The target, a VCBS repeat-containing protein from Chryseobacterium: MAFNPGWAQQKHEKSVQQQLKNGQGTDDVLEALSGQEFITGDFNGDRQPDTLTVSFVSRIDNSPILINTDLDYDQLIQKTVAKKPILELTSDNLQTLHLNKDNFYILGLDLLQNIGNINTFPGDEIAVILKAADWSGINVCSIYTYSRSGWIKIKETEIREEEIPDIRTRKFKPWKR

The starting design, a 68-residue minibinder: MEILTPKEAIRKVRENRDNPPDIALPPGILYREALEAKEELYKNLPGFYVYLEYDSEKKAFIVRFRKK

A model of the two together, with the target as the first chain:
């Protein structure tokens, strides 16, 4: 595990981290997100393992967005929004899932989870919660399935911030409502 | 809602374990300081989930507690 601050996995992220140490995006380096987040599963139903990797980058220069915790929170949001973030799930073999589109008021993900096959079609579904910058206490858990035409959102459920740990531990399954 | 330091919040939650109040952290602190406060609270309140929320009108972090 060659993270500095808590990265979970180690490949292309070390190259990005090295570029950040060499001065690119330096004002955002102070509290780098831990390693590039990913999940695995059989998402397209072909019974081969698939990997979905989180990409959170500036639309302006394609550099990774790193959350600088040494800022006032309003300043952090303002600086992050100015980068017009792109938040996506990428894969070697599946179409990209574009999570935020034109919503730049985000700080990354609060949840990314393989929830198993919950419908009658082959393939695992995923649950996603964006980390919204407004922190209203209300979040949306979105459920996606993979089809021949790409990712399709099949359900949305409003949840409260305090419910998220129960989703992670499967004590609460918002997709079963 | 009271504005409390982490130490004061720990005491308040321990005194009200069945219905812990929401609290505010001092306004104007850095995000790092809020994250550090959350971690201190989590470490010292092992029976509770501890959550941050930011209230943009008050420019303050709110901390909520939920029994595990």

The target's site has three parts. The stretch from Thr69 to Leu76 offers exposed backbone, hydrophobic side chains and several aspartates. A separate loop presents Trp135, and a mostly acidic patch runs from Arg160 to Asp166. All structures and outcomes here are computed rather than measured, with each change judged by how a prediction rates the interface.

## Variant 1

Problem: Binder Leu30 rests on target Asp70 and Leu71. Binder Tyr31 lies against target Ile67, Thr69, Tyr73 and Leu76, and binder Tyr54 hydrogen-bonds to target Asp74. Would Leu30→Ile, Tyr31→Asp and Tyr54→Phe likely compromise the binder's hold?

Solution: Yes, the predicted hold is far weaker, and no reliable pose emerges. Trading a packed ring for a negative charge beside an acidic loop is a plausible cause, though the other replacements may contribute.

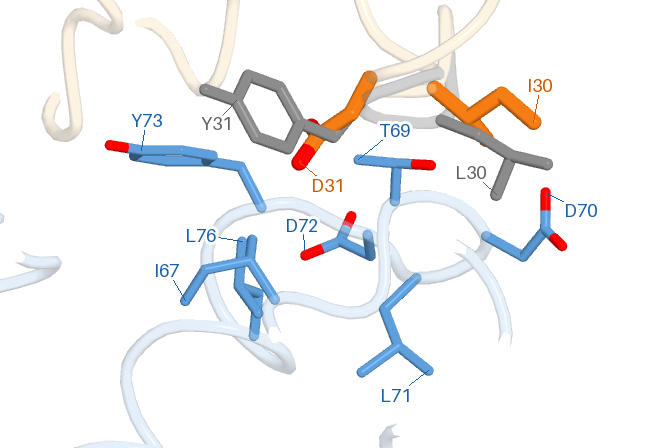
Tyr31→Asp and Leu30→Ile are overlaid on the earlier pose, with old side chains gray, new ones orange, and target residues including Thr69, Leu71 and Tyr73 blue. Only one of the repeated predictions is pictured each time, with dashes for its possible hydrogen bonds; the text follows the consensus of the predictions, so the two can differ.

## Variant 2

Problem: Binder Arg32 forms salt bridges with target Glu31 and Asp70, while binder Tyr49 leans on target Pro165. Can Arg32→Glu with Tyr49→Phe be regarded as beneficial?

Solution: No, the pair is predicted to be highly detrimental. The binder's placement is uncertain, but reversing the charge probably turns attraction to those carboxylates into repulsion.

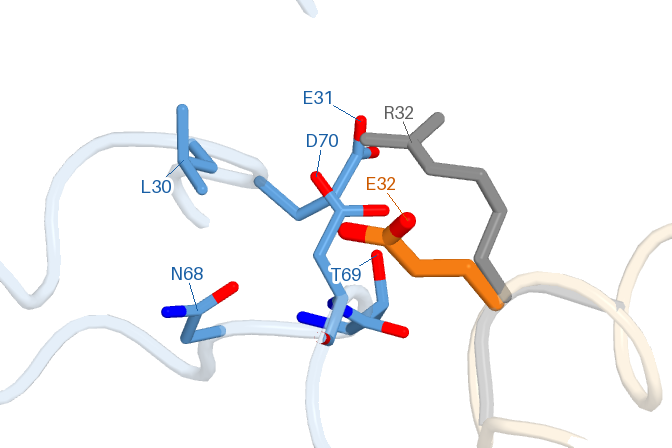
Arg32→Glu is laid onto the earlier pose near target Glu31 and Asp70.

## Variant 3

Problem: Besides its salt bridges, binder Arg32 contacts target Thr69, and binder Phe61 sits against target Tyr73. Do Arg32→Gln and Phe61→Ile leave binding better or worse than in the best design so far?

Solution: Far worse, by prediction, with no dependable new contacts to inspect. Glutamine is polar but uncharged and isoleucine is hydrophobic but not aromatic, so either may be an inadequate substitute.

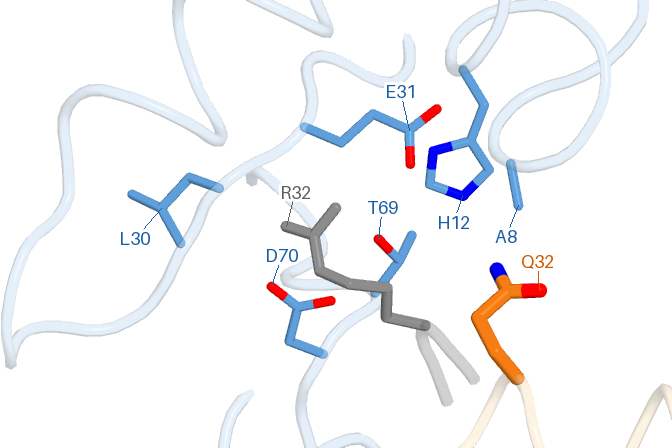
Arg32→Gln is shown with target Glu31, Thr69 and Asp70.

## Variant 4

Problem: Binder Leu35 touches target Thr69, and binder Phe61 meets target Tyr73. What happens to binding with Leu35→Arg and Phe61→Gln?

Solution: It is expected to go down. The pose is unresolved, but making two hydrophobic contact residues polar plausibly costs packing.

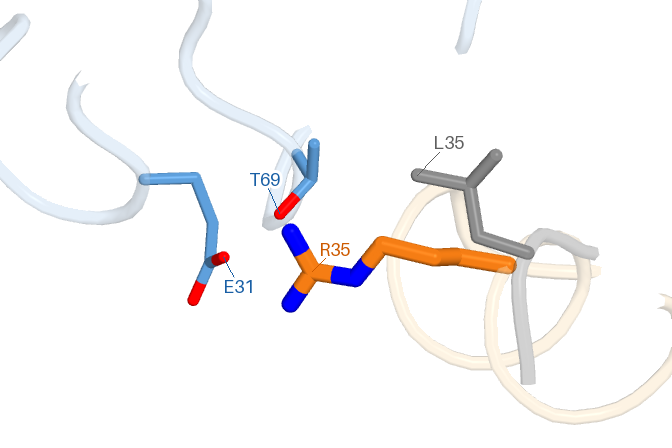
Leu35→Arg is superimposed on the earlier pose beside target Glu31 and Thr69.

## Variant 5

Problem: Binder Arg32 pairs with target Glu31 and Asp70, whereas binder Lys59 only grazes target Asp74. Is the variant with Arg32→Tyr and Lys59→Arg better, worse or tied?

Solution: Much worse in the prediction, which settles on no clear arrangement. Since position 59 keeps its charge, the lost charge at 32 is the likelier cause.

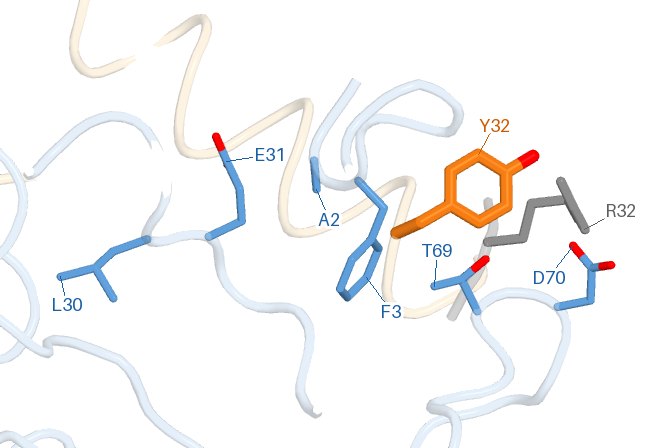
Arg32→Tyr appears with target Glu31, Thr69 and Asp70.

## Variant 6

Problem: Binder Glu53 lies against target Trp135, and binder Arg32 has its acidic partners. Is binding diminished by Arg32→Met and Glu53→Leu?

Solution: Yes, modelled binding is greatly diminished, leaving no trustworthy pose. Methionine is long and flexible like arginine, which suggests that shape alone is insufficient, although Glu53→Leu may also hurt.

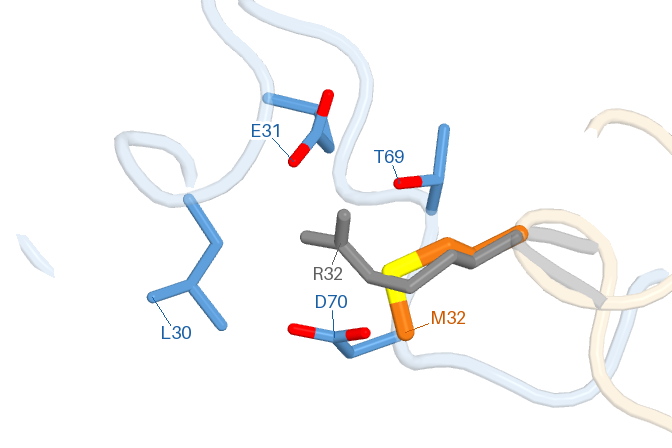
Arg32→Met is overlaid on the earlier pose near target Glu31 and Asp70.

## Variant 7

Problem: Binder Glu53 and Phe61 touch the rings of target Trp135 and Tyr73, respectively. Would Glu53→Asp and Phe61→Tyr likely loosen the hold?

Solution: Yes, the computed hold weakens. Both replacements are conservative, one shortening an acid and the other adding a hydroxyl, and without a reliable pose the contacts cannot explain the loss.

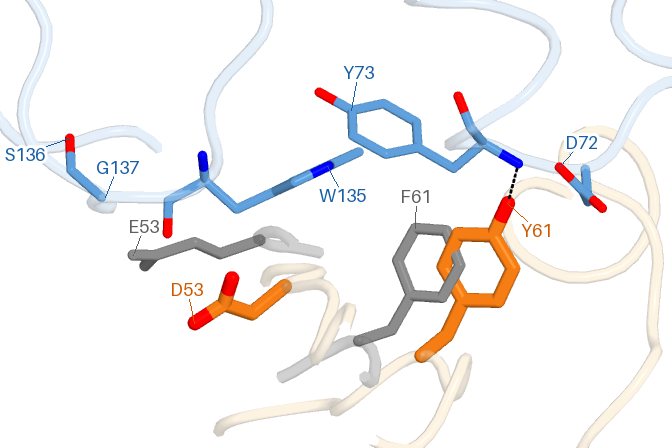
Phe61→Tyr and Glu53→Asp are shown with target Tyr73 and Trp135.

## Variant 8

Problem: Binder Leu30 contacts target Asp70 and Leu71, and binder Arg64 sits near another positive charge, target Arg160. Can Leu30→Gln with Arg64→Gly be considered helpful for engaging the target?

Solution: No, the predicted effect is detrimental and the placement unclear, so the starting design remains the best so far. Any relief from repulsion may be outweighed by glycine loosening a binder strand, or by the loss of leucine's packing.

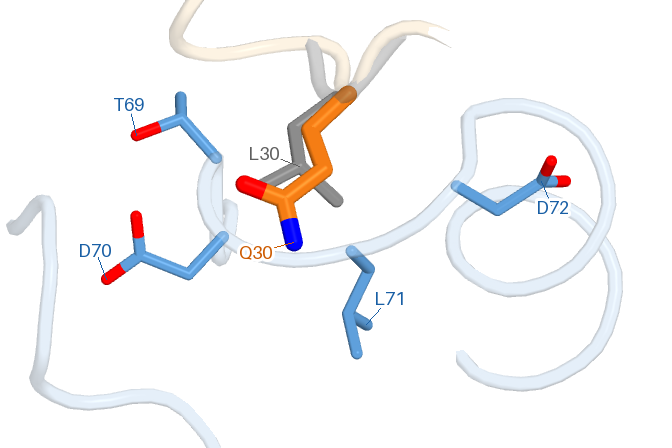
Leu30→Gln is laid onto the earlier pose beside target Asp70 and Leu71.

## Variant 9

Problem: Binder Leu52 just brushes target Trp135 and Glu161, and binder Lys59 scarcely reaches target Asp74. Do Leu52→Phe and Lys59→Asn leave binding better or worse?

Solution: Better, as modelled, and both are carried forward. Phe52 now packs against target Trp135, while Asn59 only skims target Asp72 and Asp74. The pose shifts, bringing binder Tyr31, Leu35 and Lys38 onto the same tryptophan, while binder Tyr49 and Tyr51 lose their contacts with target Pro165 and Glu162. Fuller packing around the broad indole ring probably outweighs those losses.

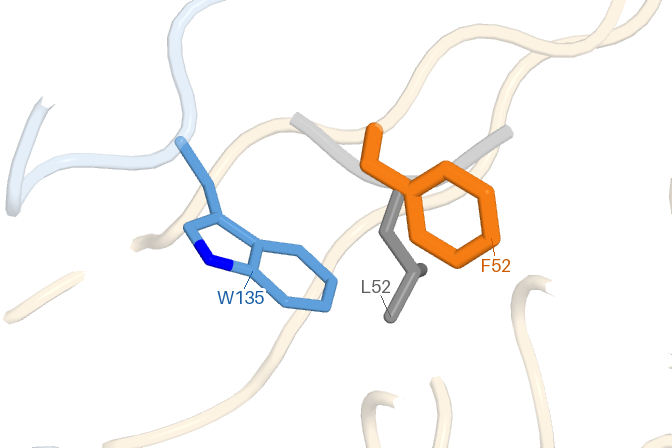
Leu52→Phe appears beside target Trp135.

## Variant 10

Problem: Binder Lys38 now lies against target Trp135 and forms a salt bridge with target Glu161. Binder Glu53 has only a marginal contact with that tryptophan. What happens to binding with Lys38→Leu and Glu53→Asp?

Solution: It is predicted to drop. Leu38 still touches both target residues but offers Glu161 no polar partner, which may explain the decline. Asp53 merely grazes target Asp134 and Trp135, yet it also appears in variant 7 and may share the blame.

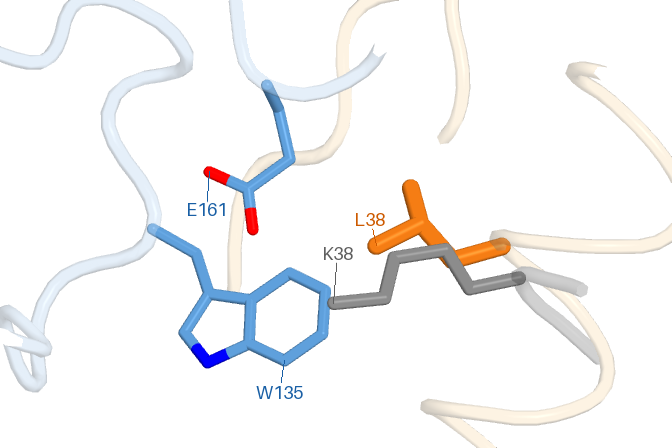
Lys38→Leu is shown with target Trp135 and Glu161.

## Variant 11

Problem: Binder Leu30 rests on target Asp70 and Leu71, and binder Leu35 on target Trp135. How would you tag the variant with Leu30→Ala and Leu35→Val: better, worse or tie?

Solution: Better in the prediction, so both join the best design so far. Ala30 retains the contact with target Asp70, and Val35 that with Trp135. Binder Tyr31 leaves target Ile67 and gains a hydrogen bond to Trp135. The smaller neighbours may let this tyrosine settle more favorably, though neither is tested alone.

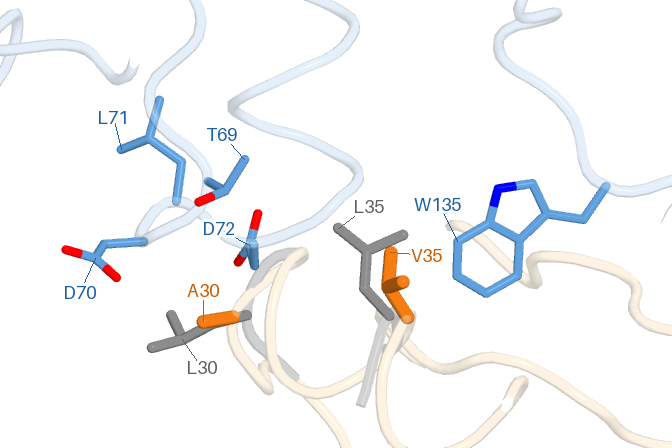
Leu30→Ala and Leu35→Val appear with target Asp70, Leu71 and Trp135.

## Variant 12

Problem: Binder Tyr31 nestles among target Thr69, Tyr73, Leu76, Leu107 and Trp135. Binder Tyr54 lies on target Tyr73 and Asp74, and binder Asn59 now hydrogen-bonds to target Asp72. Is binding diminished by Tyr31→Trp, Tyr54→Asn and Asn59→His?

Solution: Yes, predicted binding falls sharply. In a shifted pose, Trp31 keeps the backbone hydrogen bonds to target Thr69 and Leu71 but loses Leu107 and Trp135. Asn54 bonds to the backbone of target Trp135, and His59 bonds to target Asp74 and touches Trp135. These gains apparently cannot replace the fit of the two tyrosines.

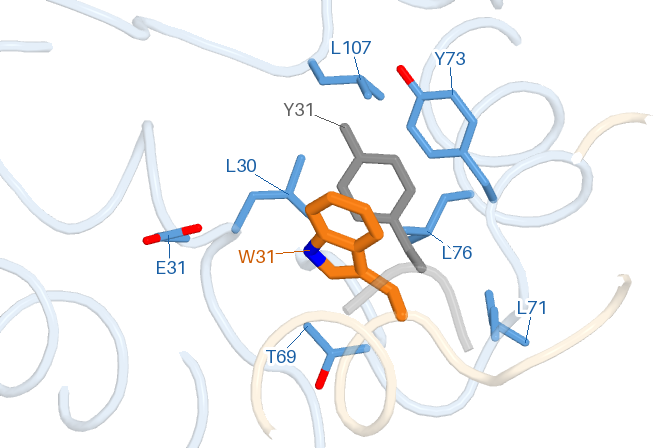
Tyr31→Trp is shown with target Thr69, Tyr73, Leu76 and Leu107.

## Variant 13

Problem: Binder Ile29 lightly touches target Leu71 through Tyr73. Binder Ala30 contacts target Asp70, with which binder Arg32 forms a salt bridge. Would Ile29→Arg, Ala30→Thr and Arg32→Phe likely compromise the hold?

Solution: Yes, the expected hold is far poorer, with no convincing pose. Phenylalanine cannot make the salt bridge, and a new arginine three positions away seems not to compensate.

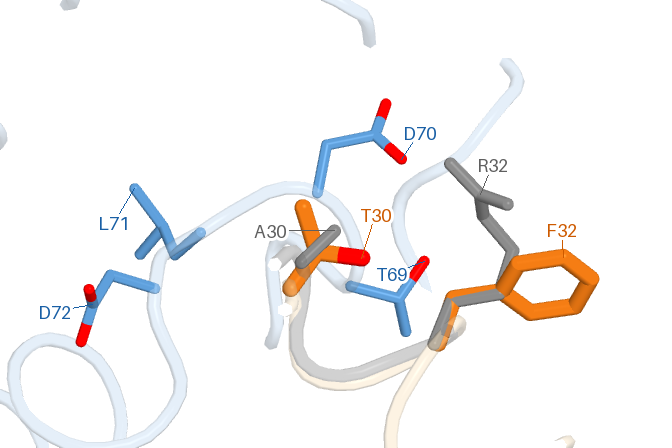
Ala30→Thr and Arg32→Phe appear with target Thr69 through Asp72.

## Variant 14

Problem: Binder Lys38 touches target Trp135 and pairs with target Glu161. Binder Tyr51 hardly reaches target Arg160, and binder Lys68 has no consistent partner. Can Lys38→Gln, Tyr51→Ala and Lys68→Arg be regarded as beneficial?

Solution: Yes, together they are predicted to help, and all are kept. Gln38 hydrogen-bonds to target Glu161, Ala51 fits against target Glu162, and Arg68 forms a salt bridge with target Asp166. As the pose shifts, binder Tyr54 gains a backbone hydrogen bond with target Trp135, while binder Tyr31 loses its bond to that residue. A better match to the acidic patch is the likely benefit. Set beside Leu38, Gln38 suggests that polarity matters more than charge there.

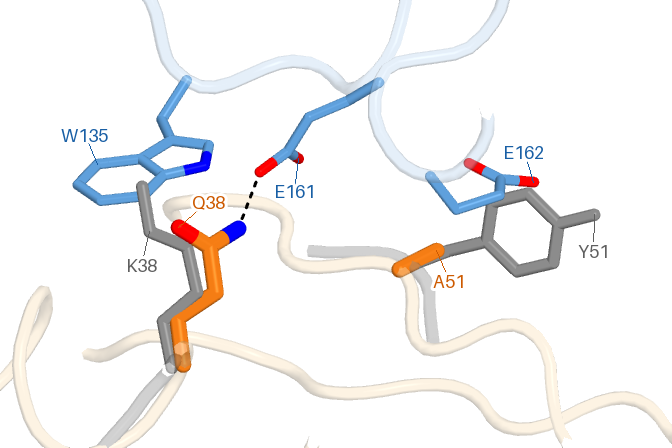
Lys38→Gln and Tyr51→Ala are shown near target Trp135, Glu161 and Glu162, with the old binder laid onto the new pose.

## Variant 15

Problem: Binder Tyr31 packs among target Thr69, Tyr73, Leu76 and Trp135. Binder Phe52 also meets Trp135, and binder Arg68 pairs with target Asp166. Do Tyr31→Asn, Phe52→Leu and Arg68→Gln leave binding better or worse?

Solution: Far worse, as computed, and the binder cannot be placed reliably. Removing two aromatic rings and a salt bridge probably weakens all three parts of the site, though the shares cannot be separated.

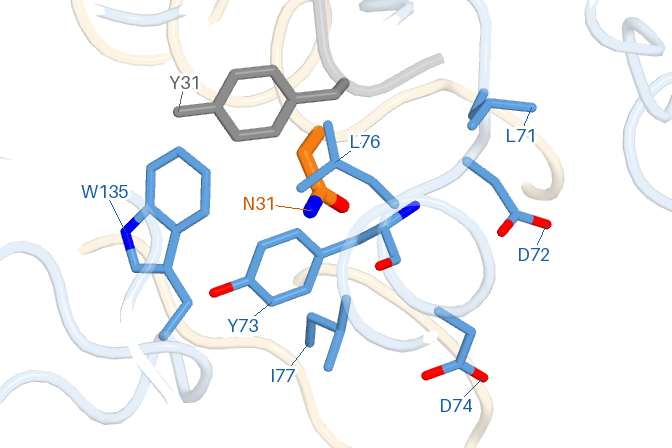
Tyr31→Asn is overlaid on the earlier pose near target Tyr73, Leu76 and Trp135.

## What the target wants

Variant 14 is the best design overall and is predicted to bind far better than the start. It carries Leu30→Ala, Leu35→Val, Lys38→Gln, Tyr51→Ala, Leu52→Phe, Lys59→Asn and Lys68→Arg.

Its sequence: MEILTPKEAIRKVRENRDNPPDIALPPGIAYREAVEAQEELYKNLPGFYVAFEYDSEKNAFIVRFRKR

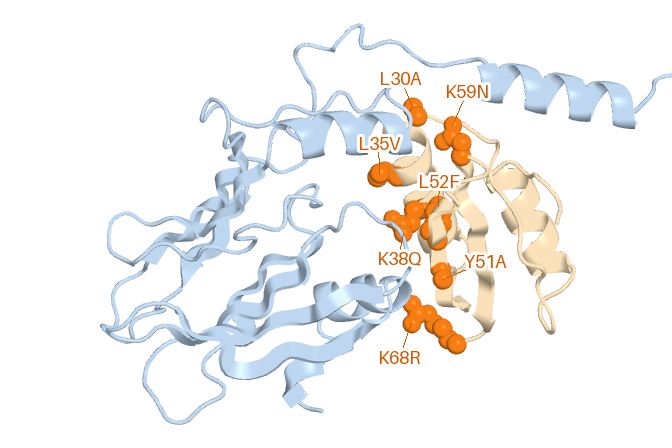
The final complex shows the target in pale blue and the binder in pale orange, with side chains that differ from the start as orange spheres.

Because every variant combines replacements, preferences at single positions are inferences. The predictions favor binder Tyr31 and Arg32 as the anchor. Both bond to the backbone of the target's Thr69 loop, the tyrosine packs against target Tyr73 and Leu76, and the arginine pairs with target Asp70. Every variant replacing either fares far worse.

They also favor aromatic binder residues Phe52, Tyr54 and Phe61 around target Trp135 and Tyr73, with small side chains at binder positions 30, 35 and 51. At the acidic patch, they favor a hydrogen-bond donor at 38 for target Glu161 and arginine at 68 for target Asp166. The changes to avoid, by these predictions, are neutralizing or reversing the charge at 32, shrinking or enlarging Tyr31, stripping away the aromatic contacts, and making position 38 purely hydrophobic.